Client: The target is the proteic killer suppression protein from Actinomycetes.

Target sequence: MIRSFSSKDTERIWHEQYVKRVDRMVQRATLRKLELIHAAKDVEDLRVPPVNRLERLVGDRRGRHSTRVNAQSRLCFVWREGGADNVELVDYH

Starting nanobody sequence: QLQLVESGGGLVQAGGSMRLSCAASRNILAFEVGWHRQAPGKQRELVAKILLTHTDYADSVKGRFTISRDNTKNTVYLQMNSLKVEDTAVYYCAAYLALKGKEYWGQGTQVTVSS

A model of the two together, with the target as the first chain:
Amino acid sequence: MIRSFSSKDTERIWHEQYVKRVDRMVQRATLRKLELIHAAKDVEDLRVPPVNRLERLVGDRRGRHSTRVNAQSRLCFVWREGGADNVELVDYH
Amino acid sequence: QLQLVESGGGLVQAGGSMRLSCAASRNILAFEVGWHRQAPGKQRELVAKILLTHTDYADSVKGRFTISRDNTKNTVYLQMNSLKVEDTAVYYCAAYLALKGKEYWGQGTQVTVSS
């Protein structure tokens, strides 16, 4: 389950509030991925389907992960004790 | 908003097999999806459920029924083997998204097992 967000925009997307600076299609794709992260009981649940491209970030001792939203955006989060903390939409450009 | 449509029910002889389908109007990957059944005069009971990679079954159907899904078709299946007269019921598909508290039901499909 999701326990916290580290960006206000990501939290607003979660509550289905409009975020002007984020493309509408990206907001919807982000919401779908947030629902999936919230439903997961174990971070490994997120490896299916493979299009999620679940990645453990290199050298991260806090168990940081990311999963794909689209070609340019990912959701990053810390996984611990059956939940996701510090969930944030990140643009890689 | 989610619509669920069950199909595949009908009449089958005891010992036979049948596959039910639940087609969803959107991606349901994050939903817990279950098959429930209700025989006349009885309470509705959970038969099988699937959430991500996790499946669960009622004791009365373990080893005979298999729940699965095809995410590319937004469809969940119930494969029913070694059917018994006791399996006769209306079978319902239900989908639940826990965070939103939203529960969706199909209209049901009749399964009748004759001896």
């Amino acid at each position: 389950m999701i326990r916290s967000f580290s960006s206000k925009d990501t939290e607003r997307i979660w509550h289905e509030q409009y975020v002007k600076r984020v493309d509408r299609m990206v907001q919807r794709a982000t919401l779908r991925k947030l629902e999936l992260i919230h439903a997961a009981k174990d971070v490994e649940d997120l490896r299916v389907p493979p299009v999620n491209r679940l990645e453990r970030l290199v050298g991260d001792r806090r168990g940081r992960h990311s999963t794909r939203v689209n070609a340019q955006s990912r959701l990053c989060f810390v996984w611990r004790e059956g939940g996701a903390d510090n969930v944030e939409l990140v643009d890689y450009h | 908003q989610l619509q669920l449509v069950e199909s595949g029910g009908g009449l089958v002889q005891a010992g036979g097999s049948m596959r039910l389908s639940c087609a969803a109007s959107r991606n349901i990957l994050a939903f817990e999806v279950g098959w429930h059944r209700q025989a006349p005069g009885k309470q509705r009971e959970l038969v099988a459920k699937i959430l991500l990679t996790h499946t669960d079954y009622a004791d009365s159907v373990k080893g005979r029924f298999t729940i699965s899904r095809d995410n590319t078709k937004n469809t969940v299946y119930l494969q029913m083997n070694s059917l018994k007269v006791e399996d006769t019921a209306v079978y319902y598909c239900a989908a639940y998204l826990a965070l939103k508290g939203k529960e969706y039901w199909g209209q049901g499909t009749q399964v009748t097992v004759s001896s």

Consultant: All structures and changes in binding here are computed predictions, unconfirmed by measurement.

Client: In the binder's CDR1 loop, Leu29 rests against target Leu36 and Pro49. Should the Leu29His variant be considered a downgrade from the starting design?

Consultant: Yes, a predicted downgrade, so the starting design remains the current lead. The variant cannot be placed reliably on the target, but polar histidine is probably a poorer partner for those two hydrophobic residues.

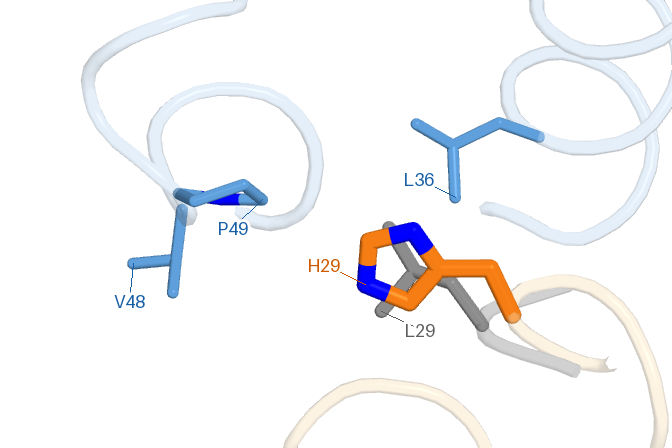
Leu29His, with the old side chain in gray, the new one in orange, and target Leu36, Val48 and Pro49 in blue. Throughout, dashed lines are the polar contacts of just the one model drawn; a bond that most other predictions lack is treated as absent in the text.

Client: Binder Lys100, in CDR3, forms a salt bridge with target Glu16. Is Lys100Arg predicted to make a weaker binder?

Consultant: No, predicted binding is essentially unchanged, and Lys100 stays. Arginine bridges to target Glu16 and Glu35 and hydrogen-bonds to the backbone of target Trp14, while binder His54 gains contact with target Lys41. The contacts do not explain why these additions bring no clear benefit.

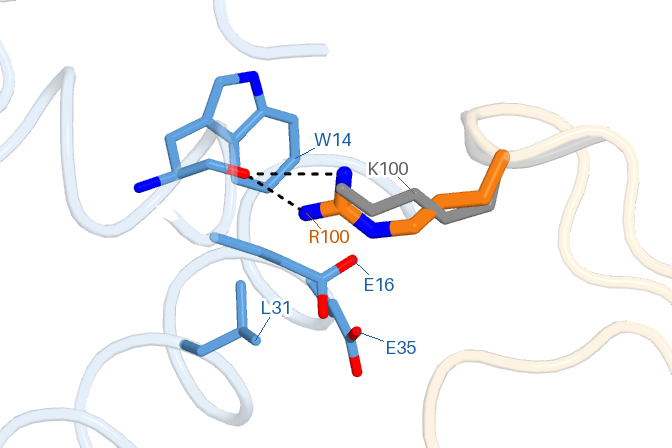
Lys100Arg, with target Trp14, Glu16, Leu31 and Glu35.

Client: Binder His54, in CDR2, hydrogen-bonds to target Asp45. Which is expected to bind more tightly, the His54Ser variant or the current lead?

Consultant: The current lead, according to the predictions. The variant's modelled position is uncertain, though serine may simply be too short to reach the aspartate as histidine does.

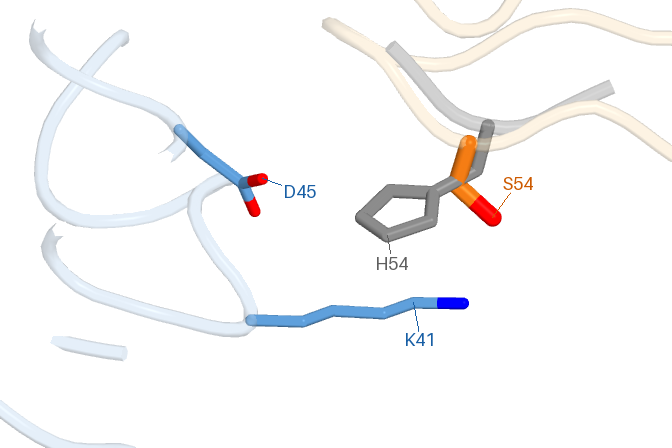
His54Ser, with target Lys41 and Asp45.

Client: Also in CDR2, binder Leu52 lies against target Ala39, Ala40 and Asp45. Does Leu52Thr disrupt association with the target?

Consultant: Yes, association is predicted to suffer, so the substitution is dropped. No dependable structure emerges. Threonine is smaller and more polar, and plausibly covers the target's alanines less well.

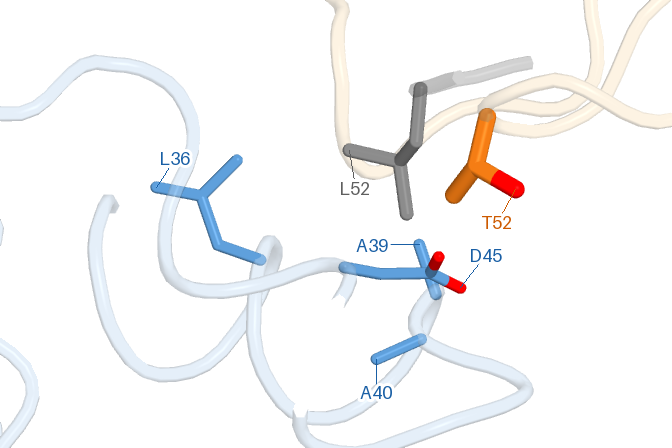
Leu52Thr, with target Leu36, Ala39, Ala40 and Asp45.

Client: Its CDR2 neighbour, Thr53, hydrogen-bonds to target Asp45. Is Thr53Arg likely to harm binding?

Consultant: No, it is predicted to help, and this variant becomes the current lead. Arginine forms salt bridges with target Asp42 and Asp45 and lies against Glu44 and Asp45. A long, positively charged side chain seems well suited to this acidic cluster, reaching carboxylates that threonine cannot.

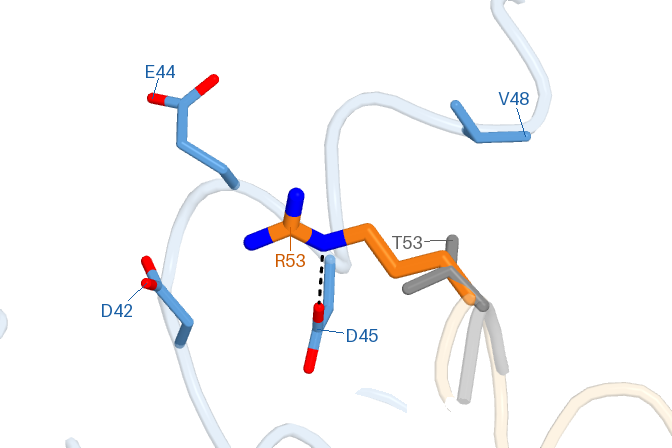
Thr53Arg, with target Asp42, Glu44, Asp45 and Val48.

Client: Binder Ala30, in CDR1, sits against Glu35 on a target helix. Does Ala30Leu improve complementarity at the interface?

Consultant: No, predicted binding worsens sharply, and alanine is retained. The leucine's contacts cannot be assigned with confidence. A likely explanation is that the loop lies close to the helix here, leaving room for a methyl group but not a bulky, branched side chain.

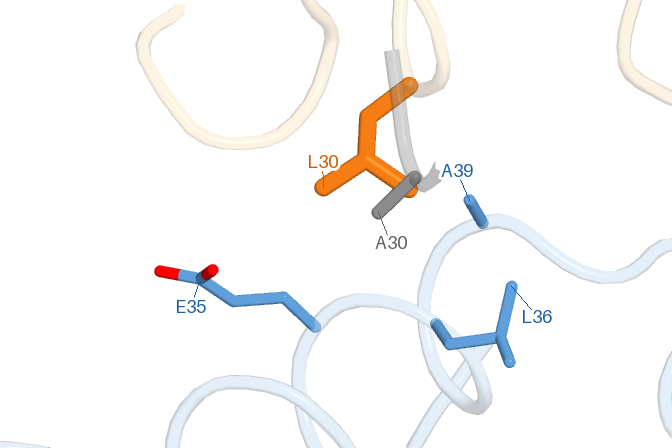
Ala30Leu, with target Glu35, Leu36 and Ala39.

Client: In the current lead, His54 touches target Lys41 and Asp45 and hydrogen-bonds to the latter. Would the His54Thr variant be a downgrade?

Consultant: Yes, it is computed to be a step down, so histidine stays. Threonine makes no consistent contact with the target, and binder Arg53 loses its salt bridge to target Asp42. This suggests that histidine both reaches the target itself and helps position its neighbour.

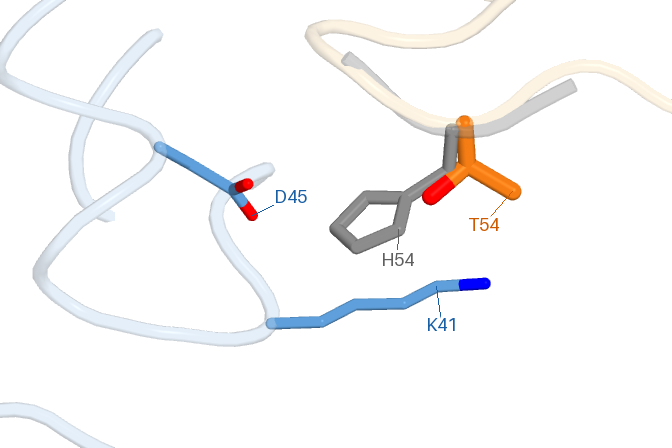
His54Thr, with target Lys41 and Asp45.

Client: Binder Leu97, in CDR3, only grazes target Glu35. Is Leu97Ile expected to weaken binding?

Consultant: No, modelled binding is about the same, and the current lead keeps leucine. Isoleucine settles against target Glu35. Nearby, the backbone of binder Ala98 hydrogen-bonds to target His38, and binder Lys100 to the backbone of target Trp14. However, binder Leu99 leaves target Trp14 and Glu35 for Met1, so the gains and losses may cancel.

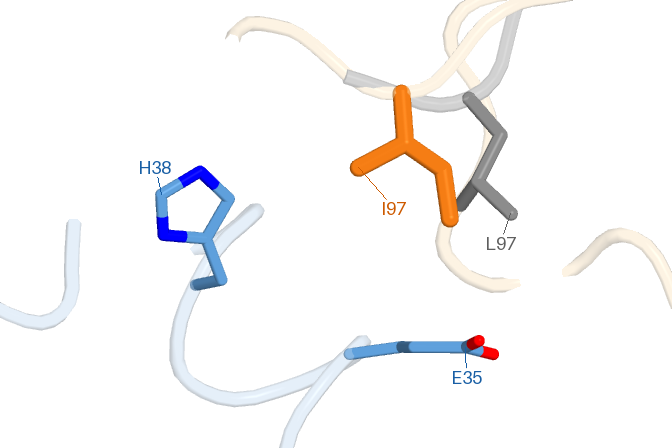
Leu97Ile, with target Glu35 and His38.

Client: Binder Leu52 now contacts target Leu36, Ala40 and Asp45. Between the Leu52Ile variant and the current lead, which has the tighter predicted binding?

Consultant: The variant is predicted to bind more tightly and becomes the current lead, carrying Thr53Arg with it. Isoleucine keeps those contacts and adds target Ala39, while binder Leu29 shifts from target Pro49 to Val48. Since leucine and isoleucine are the same size, the benefit probably comes from shape, with branching nearer the backbone fitting this surface better.

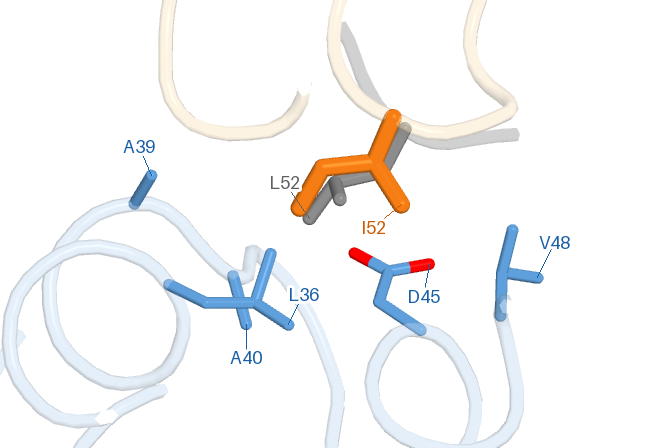
Leu52Ile, with target Leu36, Ala39, Ala40, Asp45 and Val48.

Client: Binder Arg53 pairs with target Asp42 and Asp45 and also touches Glu44. Does Arg53Asp disrupt association?

Consultant: Yes, severe disruption is predicted, and arginine is kept. There is no trustworthy model of the new contacts, but aspartate would remove the salt bridges and put a negative charge beside an acidic cluster, making repulsion likely.

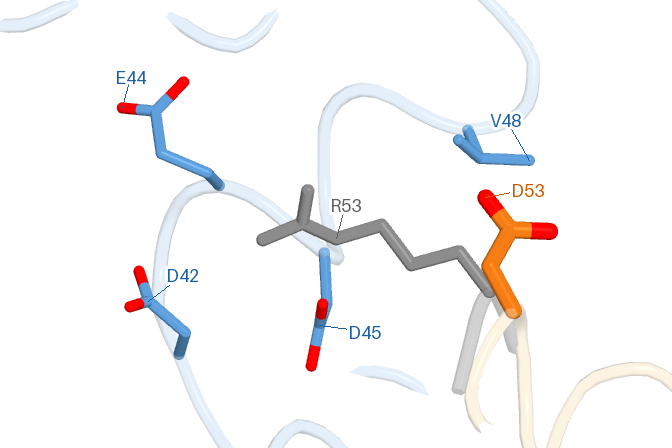
Arg53Asp, with target Asp42, Glu44, Asp45 and Val48.

Client: Binder His54 still lies against target Lys41 and hydrogen-bonds to target Asp45. Is His54Val likely to be harmful?

Consultant: Yes, it is predicted to be very harmful and is not carried forward. How this variant sits on the target is unclear. Valine is short, like serine and threonine, and its side chain cannot hydrogen-bond at all, which may make it a particularly poor fit beside charged residues.

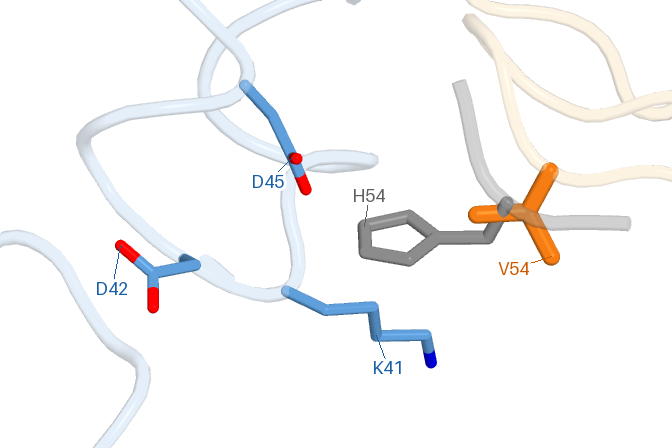
His54Val, with target Lys41, Asp42 and Asp45.

Client: Arg53Tyr replaces the binder arginine that engages target Asp42, Glu44 and Asp45. Does this substitution improve complementarity?

Consultant: No, computed binding worsens, so the current lead stands. Tyrosine rests on target Val48 instead of the acidic cluster. Binder Leu29 also loses contact with target Val48, and binder Ile52 with target Ala39. The neutral ring apparently cannot make up for the lost charge pairing.

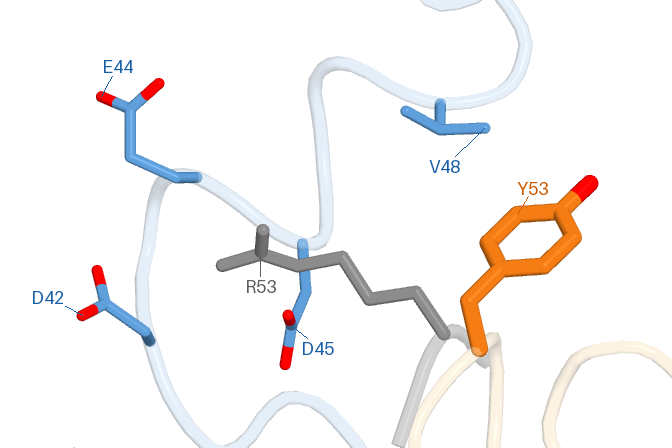
Arg53Tyr, with target Asp42, Glu44, Asp45 and Val48.

Client: Binder Leu99, in CDR3, leans on target Trp14. Should we regard the Leu99Arg variant as a downgrade?

Consultant: No, it is a large predicted upgrade and becomes the current lead. Arginine lies against target Trp14, Glu16, Leu31 and Glu35, forms salt bridges with both glutamates, and hydrogen-bonds to the tryptophan's backbone. Binder Leu97 also closes in on target Glu35. Arginine's hydrocarbon stem probably preserves the packing that leucine offers, while its charged tip satisfies the surrounding acidic groups.

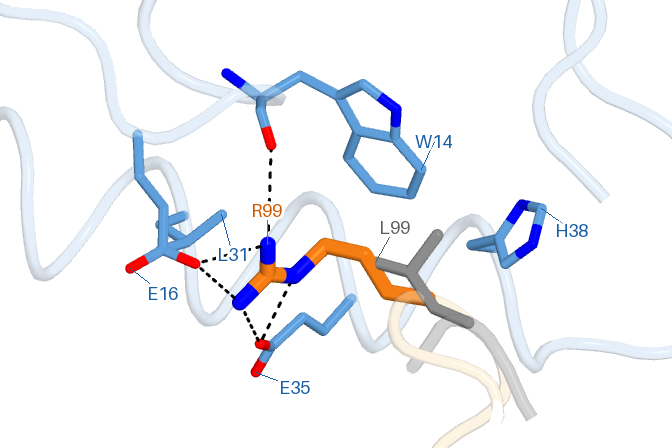
Leu99Arg, with target Trp14, Glu16, Leu31, Glu35 and His38.

Client: Binder Leu29 now sits against target Leu36 and Val48. Is Leu29Lys predicted to give a weaker binder?

Consultant: Yes, weaker binding is expected, and leucine stays. Lysine makes only glancing contact with target Leu36. As with histidine at this position, a polar side chain seems to be a poor match for the hydrophobic patch.

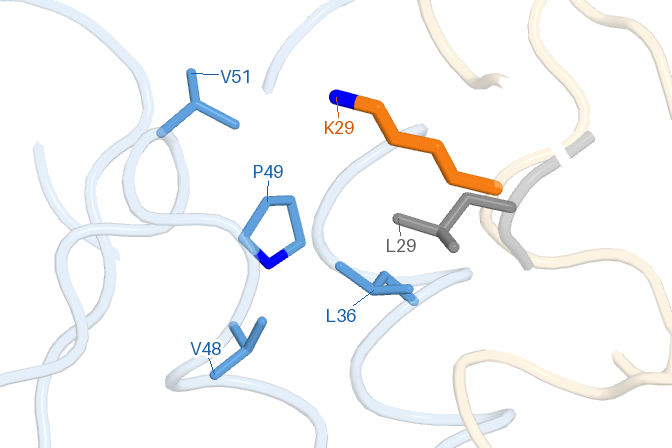
Leu29Lys, with target Leu36, Val48, Pro49 and Val51.

Client: Leu29Ile changes that same binder leucine beside target Leu36 and Val48. Which is modelled to bind more tightly, this variant or the current lead?

Consultant: Neither; the predictions look equivalent, so Leu29 is retained. Isoleucine contacts target Pro49 instead, apparently trading one part of the hydrophobic patch for another at little cost.

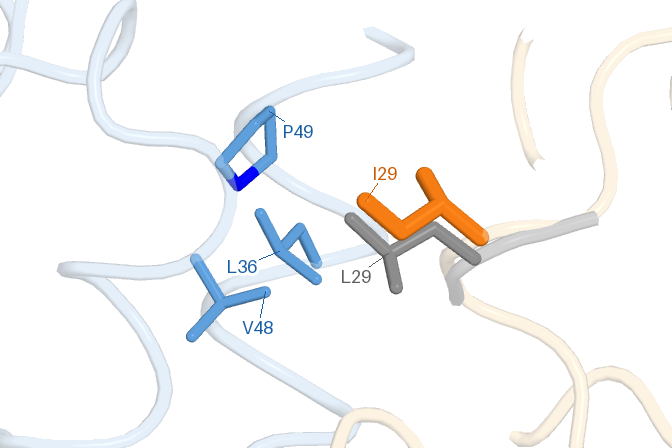
Leu29Ile, with target Leu36, Val48 and Pro49.

Client: Binder Ile52 is nestled against target Leu36, Ala40, Asp45 and Val48. Does Ile52Tyr disrupt association?

Consultant: No, predicted association is essentially unaffected, and isoleucine stays. Tyrosine covers target Ala39, Ala40 and Asp45 and hydrogen-bonds to the backbone of target Leu36, while binder Arg53 loses its packing against target Glu44 and Asp45. The site appears to accept a ring, with the new bond perhaps offset by the neighbour's loss.

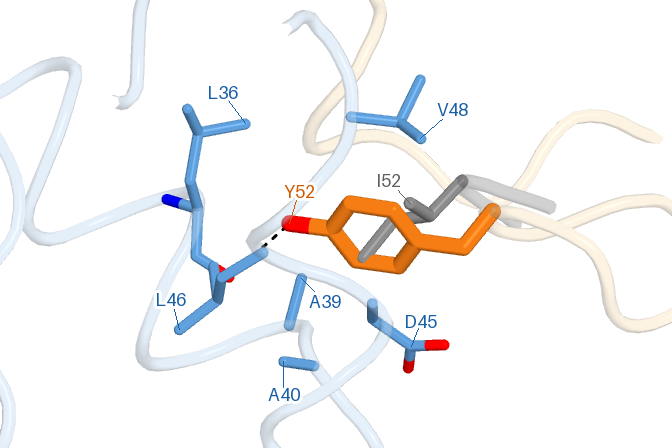
Ile52Tyr, with target Leu36, Ala39, Ala40, Asp45, Leu46 and Val48.

Client: Which design ranks best overall?

Consultant: The variant combining Leu52Ile, Thr53Arg and Leu99Arg. It is predicted to bind far better than the starting design, and its interface is modelled with confidence.

Its sequence: QLQLVESGGGLVQAGGSMRLSCAASRNILAFEVGWHRQAPGKQRELVAKILIRHTDYADSVKGRFTISRDNTKNTVYLQMNSLKVEDTAVYYCAAYLARKGKEYWGQGTQVTVSS

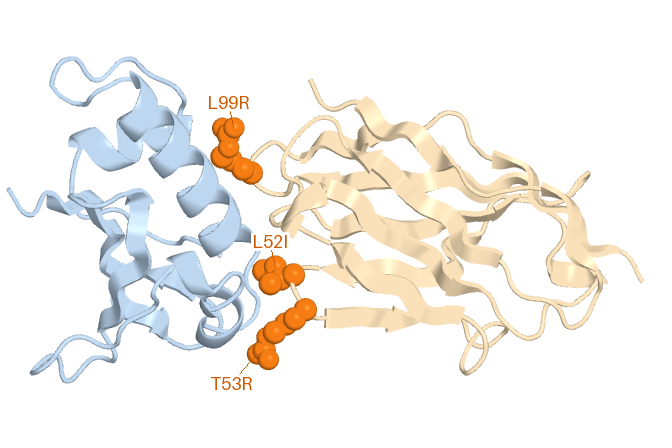
The whole final complex, with the target in pale blue, the binder in pale orange, and side chains that differ from the start as orange spheres.

Client: What does this target want from a binder?

Consultant: The predictions favor long, positively charged side chains facing two acidic regions. Binder Arg53 pairs with target Asp42 and Asp45, and binder Arg99 with target Glu16 and Glu35 while resting on Trp14. Binder Arg26 and Lys100 add salt bridges to target Glu35 and Glu16, respectively.

Between those regions, they favor hydrophobic cover around target Leu36, Ala40 and Val48. Leucine or isoleucine serves at binder position 29. At 52, isoleucine improves on leucine, and tyrosine does about as well as isoleucine. They also favor keeping the binder's small Ala30 against the target helix and its His54 within hydrogen-bonding reach of target Asp45.

The largest predicted penalties in the binder come from leucine's bulk at 30, a negative charge at 53 and valine at 54. The predictions also argue against histidine or lysine at 29, threonine at 52, tyrosine at 53, and serine or threonine at 54. Extra contacts alone, as with Lys100Arg, need not improve predicted binding.